# A nanobody against a Parabacteroides nucleotidyltransferase family protein

The target is a nucleotidyltransferase family protein from Parabacteroides, or possibly one domain of it. Its site spans a helix face, an adjacent strand and a flanking patch of helix and loop. All structures and outcomes here come from computation, and none is an experimental measurement.

Target sequence: MYIQQAIRKDVNRFTTICREHGIKTLYAFGSSVTDQFNPETSDIDLLVEMEDMEPMERGEKLLSLWDKLEAFFHRKVDLLTQKATTNPFLLQSINVTKLLLYDNQRKKVLI

Starting nanobody: QVQLQESGGGLVQAGGSLRLSCAASERAFSSYAVGWFRQGPGKEREFAAAISRDGGRTYYADSVKGRFTISRDNDKNTVYLQMNSLKPDDTAVYYCAAGILFGSLSARYPDLYDYWGQGTQVTVSS

Predicted structure:
Amino acid sequence: MYIQQAIRKDVNRFTTICREHGIKTLYAFGSSVTDQFNPETSDIDLLVEMEDMEPMERGEKLLSLWDKLEAFFHRKVDLLTQKATTNPFLLQSINVTKLLLYDNQRKKVLI
Amino acid sequence: QVQLQESGGGLVQAGGSLRLSCAASERAFSSYAVGWFRQGPGKEREFAAAISRDGGRTYYADSVKGRFTISRDNDKNTVYLQMNSLKPDDTAVYYCAAGILFGSLSARYPDLYDYWGQGTQVTVSS
């Protein structure tokens, strides 16, 4: 899978990005975890859960995270938050393919 | 709080053009992605187009791609929707919406936007 290979190239940088932005969990989903991924044209679909923090700080960290993840993967990233899981069509789409990438309890990348 | 005001709707013949505007009073408007949604008679609200906070990314529904162009002028706190080659099926109330969104997937879902305008009617006669 493209996303696992991309992270494995620089696990330390990816882990640092996740730790610096107050991430509780990060999942990949959609085409980025399937054989339908096109390395030249496909976006990376991610679902993030942030640790509790002040709303202004949360917003700033989400924007920074989005920028850093696009730089890391060298492509467009769709970064969804837990708000997206309140939409039943998005939640169903996410749950079919989701793959855990980072879990704060272990302070490490899980691939 | 962001207050949004749509304008530029009206009646137009098929094949014609209209330009919609979505103006905001809040200077922080440049921190928001903006989407245009439309609701035809007896239909659910559907995505038409969206633009990222800096204008660098645009997204379109397949039904409007090639005919509609979204743009923004952050100095004027305004987002525009240029609608060309209009069809009777484009008849709808058009709403602009603003949210803190990160990519094309979230931009397509109306319930992920935080602020909404009142809507402007576009009617395309055959």

Numbering is sequential along each chain. Edits are always to the nanobody, whose CDR2 initially meets the target's Leu63, Trp66 and Glu70. Its CDR3 runs from that helix, along the target's strand residues Asp78 and Leu79, to Lys83, Asn87 and Leu90.

## CDR3 along the strand

The first step puts tyrosine in place of Gly103 and arginine in place of Tyr113, and scores far below the start. Gly103 only grazes the target's Trp66, Val77 and Asp78, and Tyr113 its Lys83. The variant has no reliable pose, so crowding at 103 and repulsion from Lys83 remain conjectures.

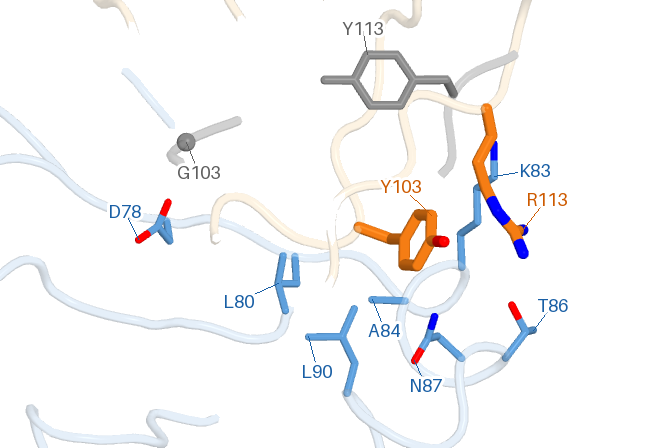
Tyrosine at 103 and arginine at 113, overlaid on the earlier pose near the target's Asp78 and Lys83, with old side chains gray, new ones orange and target residues blue. The close-ups each come from a single predicted structure, whose polar contacts are dashed; the text goes by what most predictions agree on, which may be fewer bonds.

Arginine in place of Phe102, with glutamate in place of Tyr109, is predicted to be severely damaging. Phe102 lies against the target's Leu62, Leu63, Trp66 and Leu79, and Tyr109 against its Asn87 and Leu90. Again no dependable pose emerges, plausibly because charges are costly on these largely nonpolar surfaces.

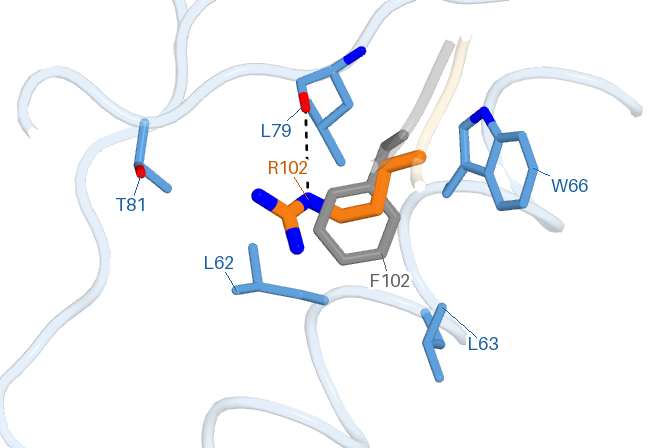
Arginine in place of Phe102, with the target's Leu62, Leu63, Trp66 and Leu79.

Histidine in place of Arg57, with threonine in place of Phe102, outperforms the start in silico. His57 stays against the target's Trp66 but lacks the salt bridge to Glu70. Thr102 gives up the target's Leu63, which the nanobody's Ile100 now covers, and keeps the backbone pairing with Leu79. It adds hydrogen bonds from its backbone to Trp66 and from its hydroxyl to the Leu79 backbone, which may repay the lost bulk. Both edits enter the best design so far.

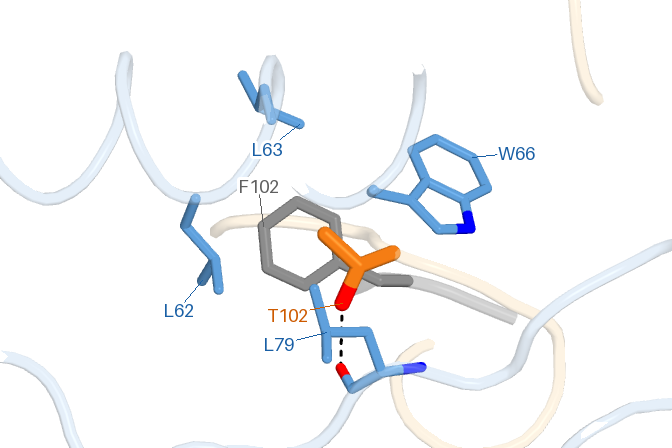
Threonine in place of Phe102, with the target's Leu62, Trp66 and Leu79.

Phenylalanine in place of Thr102, with leucine in place of Tyr109, is predicted to be neutral. Phe102 trades the added hydrogen bonds for renewed contact with the target's Leu63, while Leu109 holds Leu90 but releases Asn87 and Phe89. The effects may be small or may cancel, and neither edit is kept.

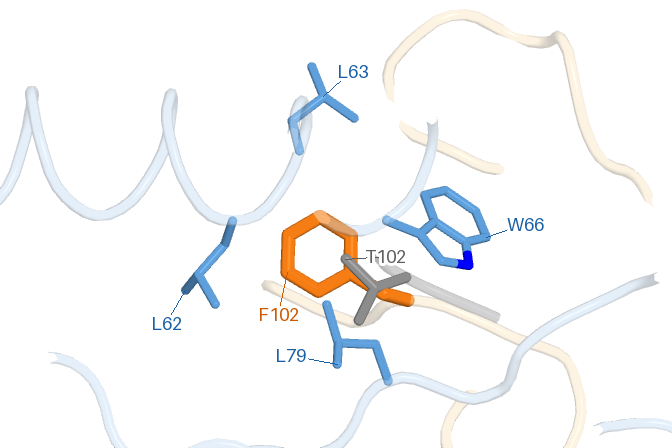
Phenylalanine in place of Thr102, with the target's Leu62, Leu63, Trp66 and Leu79.

## The helix face and the loops around it

Leucine in place of Ser31, with tryptophan in place of Arg53, scores above the best design so far. Ser31 in CDR1 merely brushes the target's Met56, whereas Leu31 rests on Glu60 and Leu63. Trp53 forfeits arginine's salt bridge to Glu60 but spans Leu63 and Trp66. Nearby, the nanobody's Ser52 reaches Trp66 and His57 hydrogen-bonds to Glu70, although Thr102 loses its bond to Trp66. Fuller cover of the hydrophobic helix face probably explains the gain, and both edits carry forward.

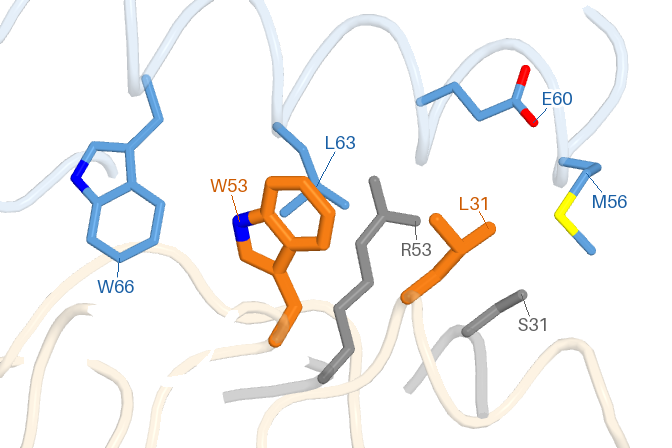
Leucine at 31 and tryptophan at 53, with the target's Glu60, Leu63 and Trp66.

Phenylalanine in place of both Leu101 and Leu112 is predicted to be strongly deleterious. Residue 101 still only skims the helix. Phe112 adds the target's Leu90 to its contacts but loses a backbone hydrogen bond to Lys83. Leu31 also leaves the target's Leu63 and Trp53 its Trp66, suggesting that the rings disturb the wider fit.

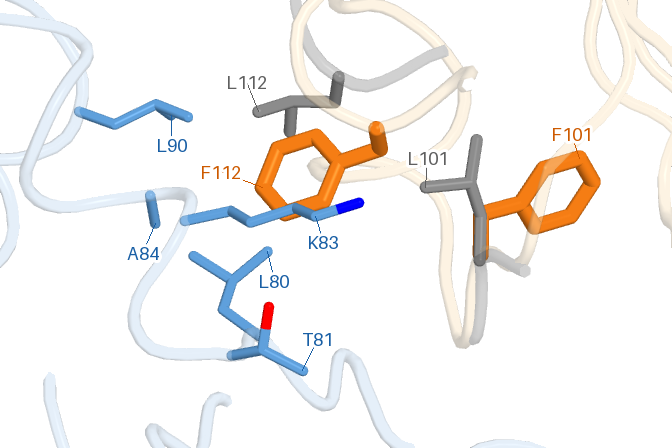
Phenylalanine at 101 and 112, with the target's Lys83, Ala84 and Leu90.

Arginine in place of His57, with isoleucine in place of Thr102, underperforms in silico. Arg57 forms salt bridges to the target's Asp67 and Glu70, but Ile102 loses both hydrogen bonds to Leu79 and scarcely reaches Trp66. The nanobody's Leu101 takes over the hydrophobic patch as Ile100 leaves the helix. The salt bridges apparently cannot offset this rearrangement.

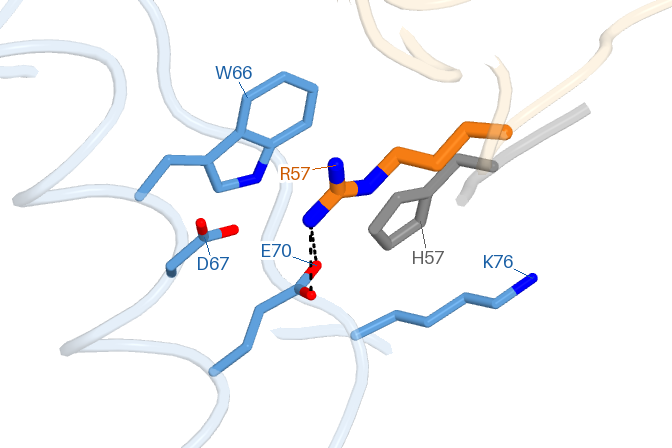
Arginine in place of His57, with the target's Trp66, Asp67 and Glu70.

With arginine in place of Trp53 and leucine in place of Thr102, the design scores far below the best so far. Leu102 contacts the same target residues as phenylalanine and keeps the backbone pairing, without threonine's extra bond. Arg53 holds only the target's Leu63, and the neighboring Leu31, Ser52 and His57 each lose a contact, so a looser grip on the helix may be responsible.

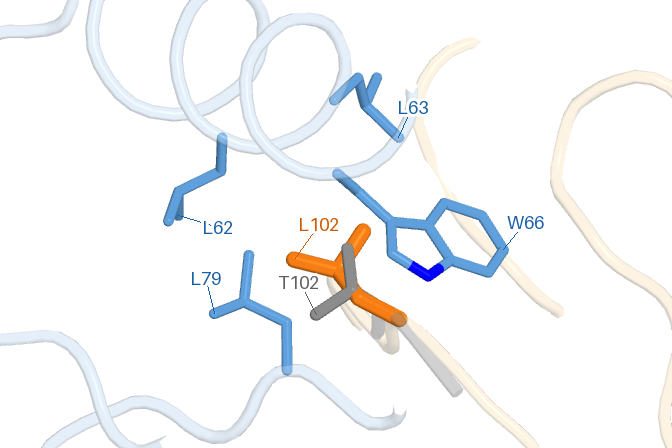
Leucine in place of Thr102, with the target's Leu62, Leu63, Trp66 and Leu79.

Asparagine in place of Thr102, with threonine in place of Tyr109, is predicted to be highly damaging. Asn102 retains the backbone pairing but loses the target's Leu62 and the side-chain bond to Leu79, suggesting that polarity alone cannot mimic threonine. The short Thr109 hardly reaches Asn87 and Leu90.

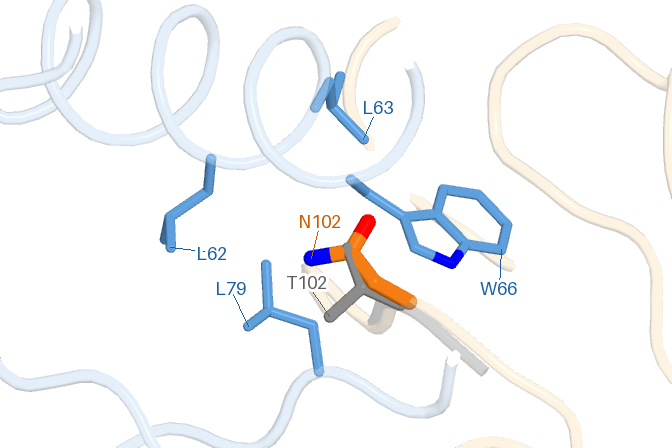
Asparagine in place of Thr102, with the target's Leu62, Trp66 and Leu79.

Serine in place of Asp54, with phenylalanine in place of Gly103, underperforms badly in silico. Residue 54 has no lasting target contact in either form. Phe103 gains the target's Trp66, but Thr102 loses its backbone pairing with Leu79. Glycine probably lets the loop lie close against the strand.

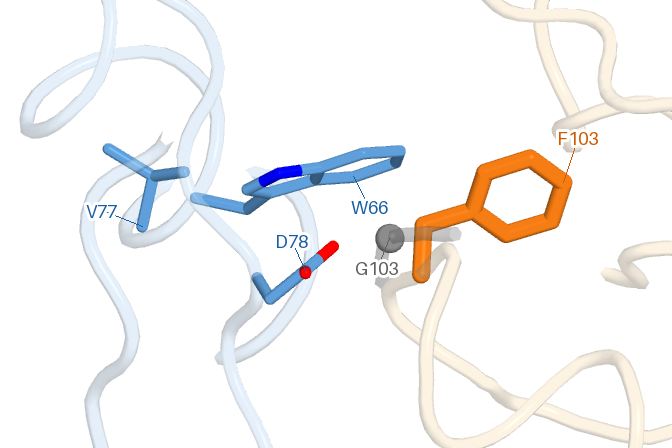
Phenylalanine in place of Gly103, with the target's Trp66, Val77 and Asp78.

## The rim of the interface

Arginine in place of Trp53, with valine in place of Leu105, is predicted to be deleterious. Val105 keeps the backbone hydrogen bond to the target's Asp78 but exchanges Phe29 for Leu90. Arg53 again fails to cover Trp66, and the nanobody's Ser52 and His57 again lose contacts, hinting that tryptophan supports its CDR2 neighbors.

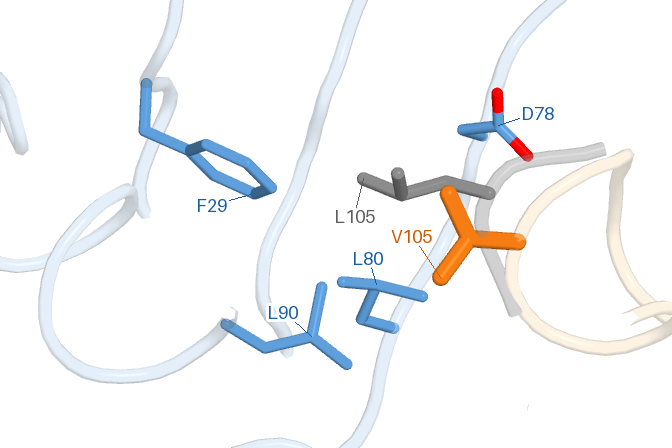
Valine in place of Leu105, with the target's Phe29, Asp78, Leu80 and Leu90.

Valine in place of His57, with phenylalanine in place of Tyr109, scores far below the best design so far. Phe109 preserves tyrosine's contacts, but Val57 loses the target's Trp66 and Glu70, and the nanobody's Ser52 and Trp53 also leave Trp66. This points toward position 57 without isolating it.

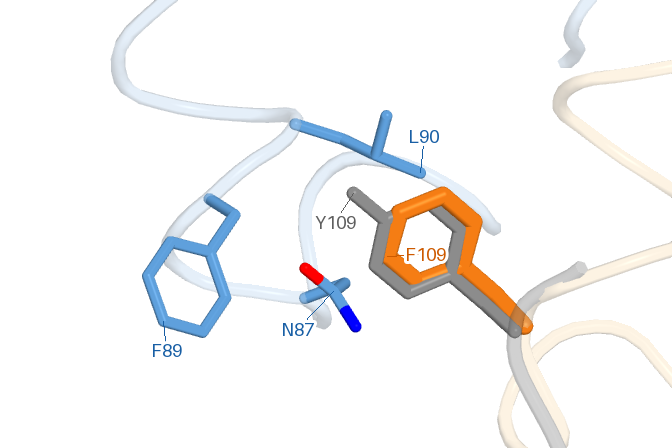
Phenylalanine in place of Tyr109, with the target's Asn87, Phe89 and Leu90.

Serine in place of Leu31, with lysine in place of Ser106, is predicted to be very damaging. Lys106 settles against the target's Leu80, which serine only brushes. Ser31, however, gives up Glu60 and nearly all contact with Leu63, and Trp53 slips off Trp66. Leucine may help brace the tryptophan.

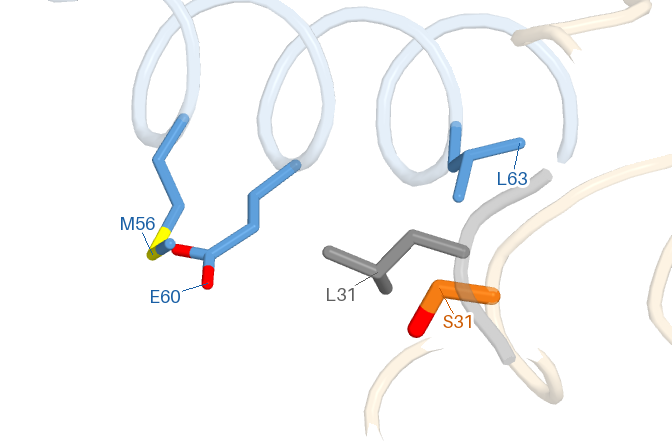
Serine in place of Leu31, with the target's Met56, Glu60 and Leu63.

Phenylalanine in place of Leu31, with tyrosine in place of Leu112, also underperforms by a wide margin in silico. Despite its size, Phe31 hardly meets the target's Leu63, so shape seems to matter. Tyr112 hydrogen-bonds to the backbone of the target's Thr81 and Ala84, but the bond to Lys83 disappears, as does the one from the nanobody's Asp111 to Asn87.

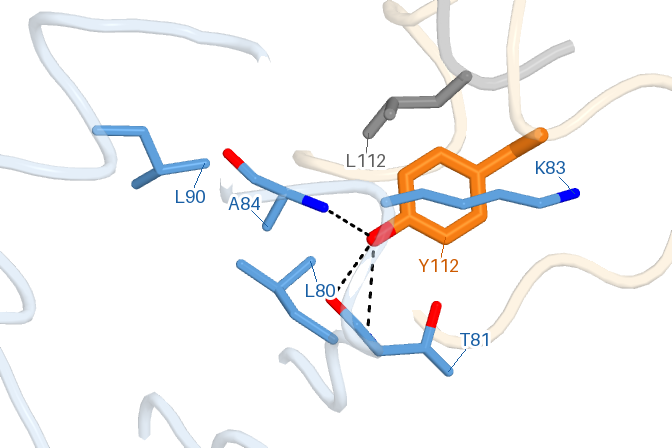
Tyrosine in place of Leu112, with the target's Thr81, Lys83 and Ala84.

Serine in place of Tyr59, again with tyrosine in place of Leu112, scores below the best design so far. Position 59 loses only a glancing contact with the target's Trp66. Tyr112 bonds to the Ala84 backbone, while the hydrogen bonds to Lys83 and Asn87 vanish once more. A ring here may displace this stretch of CDR3.

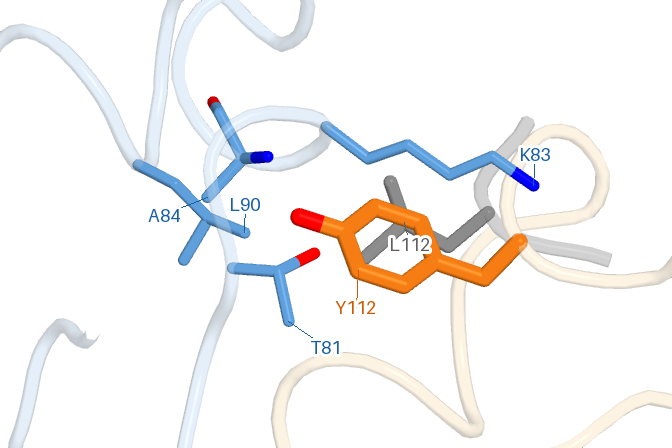
Tyrosine in place of Leu112, with the target's Lys83, Ala84 and Leu90.

Leucine in place of Trp53, with lysine in place of Ser104, is predicted to be strongly deleterious. Lys104 keeps the backbone bond to the target's Asp78 and adds a salt bridge to Asp43, but the pose shifts. Leu53 misses Trp66, and the nanobody's Leu31 and Ile100 leave Leu63, probably costing more than the charge pair returns.

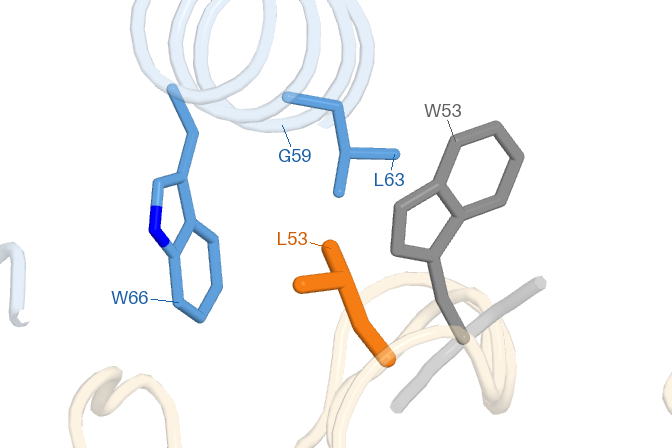
Leucine in place of Trp53, with the target's Gly59, Leu63 and Trp66.

Aspartate in place of both Ser52 and Tyr109 underperforms in silico. Asp52 still touches the target's Trp66, but Asp109 abandons Asn87 and Leu90. The nanobody's Asp111 and Leu112 lose their hydrogen bonds too, suggesting that a larger, less polar side chain at 109 steadies this flank.

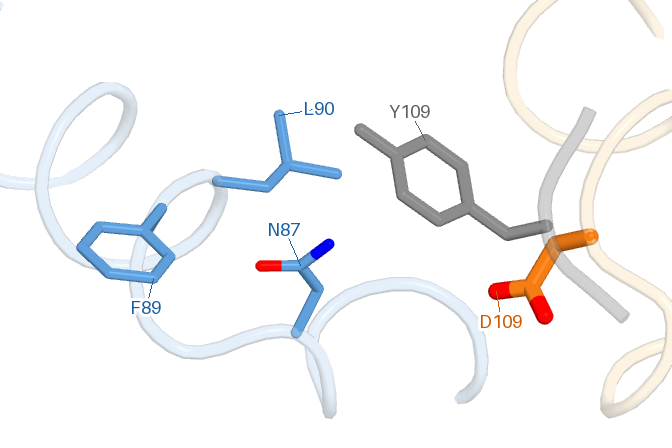
Aspartate in place of Tyr109, with the target's Asn87, Phe89 and Leu90.

## The whole interface

The best design overall carries Leu31, Trp53, His57 and Thr102. It scores far above the start, and its interface is predicted with confidence.

Final nanobody: QVQLQESGGGLVQAGGSLRLSCAASERAFSLYAVGWFRQGPGKEREFAAAISWDGGHTYYADSVKGRFTISRDNDKNTVYLQMNSLKPDDTAVYYCAAGILTGSLSARYPDLYDYWGQGTQVTVSS

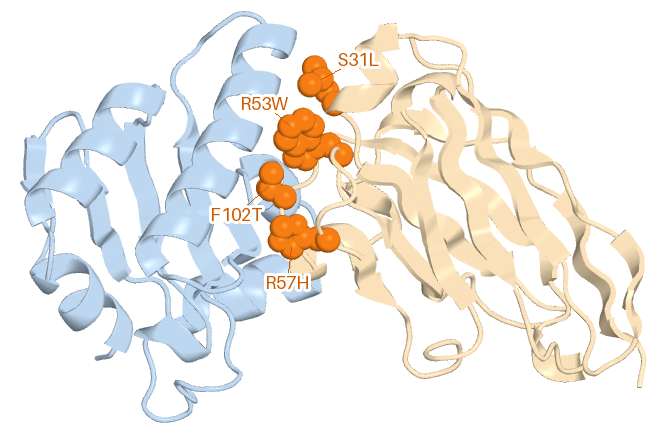
The final complex, with the target pale blue, the nanobody pale orange and the side chains that differ from the start as orange spheres.

Because the edits come in pairs, individual preferences are inferences. On the target's helix, the predictions favor broad cover of Leu63 and Trp66 by the nanobody's Leu31, Trp53 and Ile100, with His57 reaching Glu70. At the strand they favor threonine at 102, or possibly phenylalanine, paired with the backbone of Leu79, then glycine at 103, with Ser104 and Leu105 bonding through their backbones to Asp78. On the flank they favor a sizeable uncharged residue at 109 against Leu90, leucine at 112 beside Ala84, and aspartates at 111 and 114 facing Asn87 and Lys83.

They disfavor rings at 103 or 112, charges at 102 or 109, and salt bridges gained at the expense of helix coverage or backbone pairing.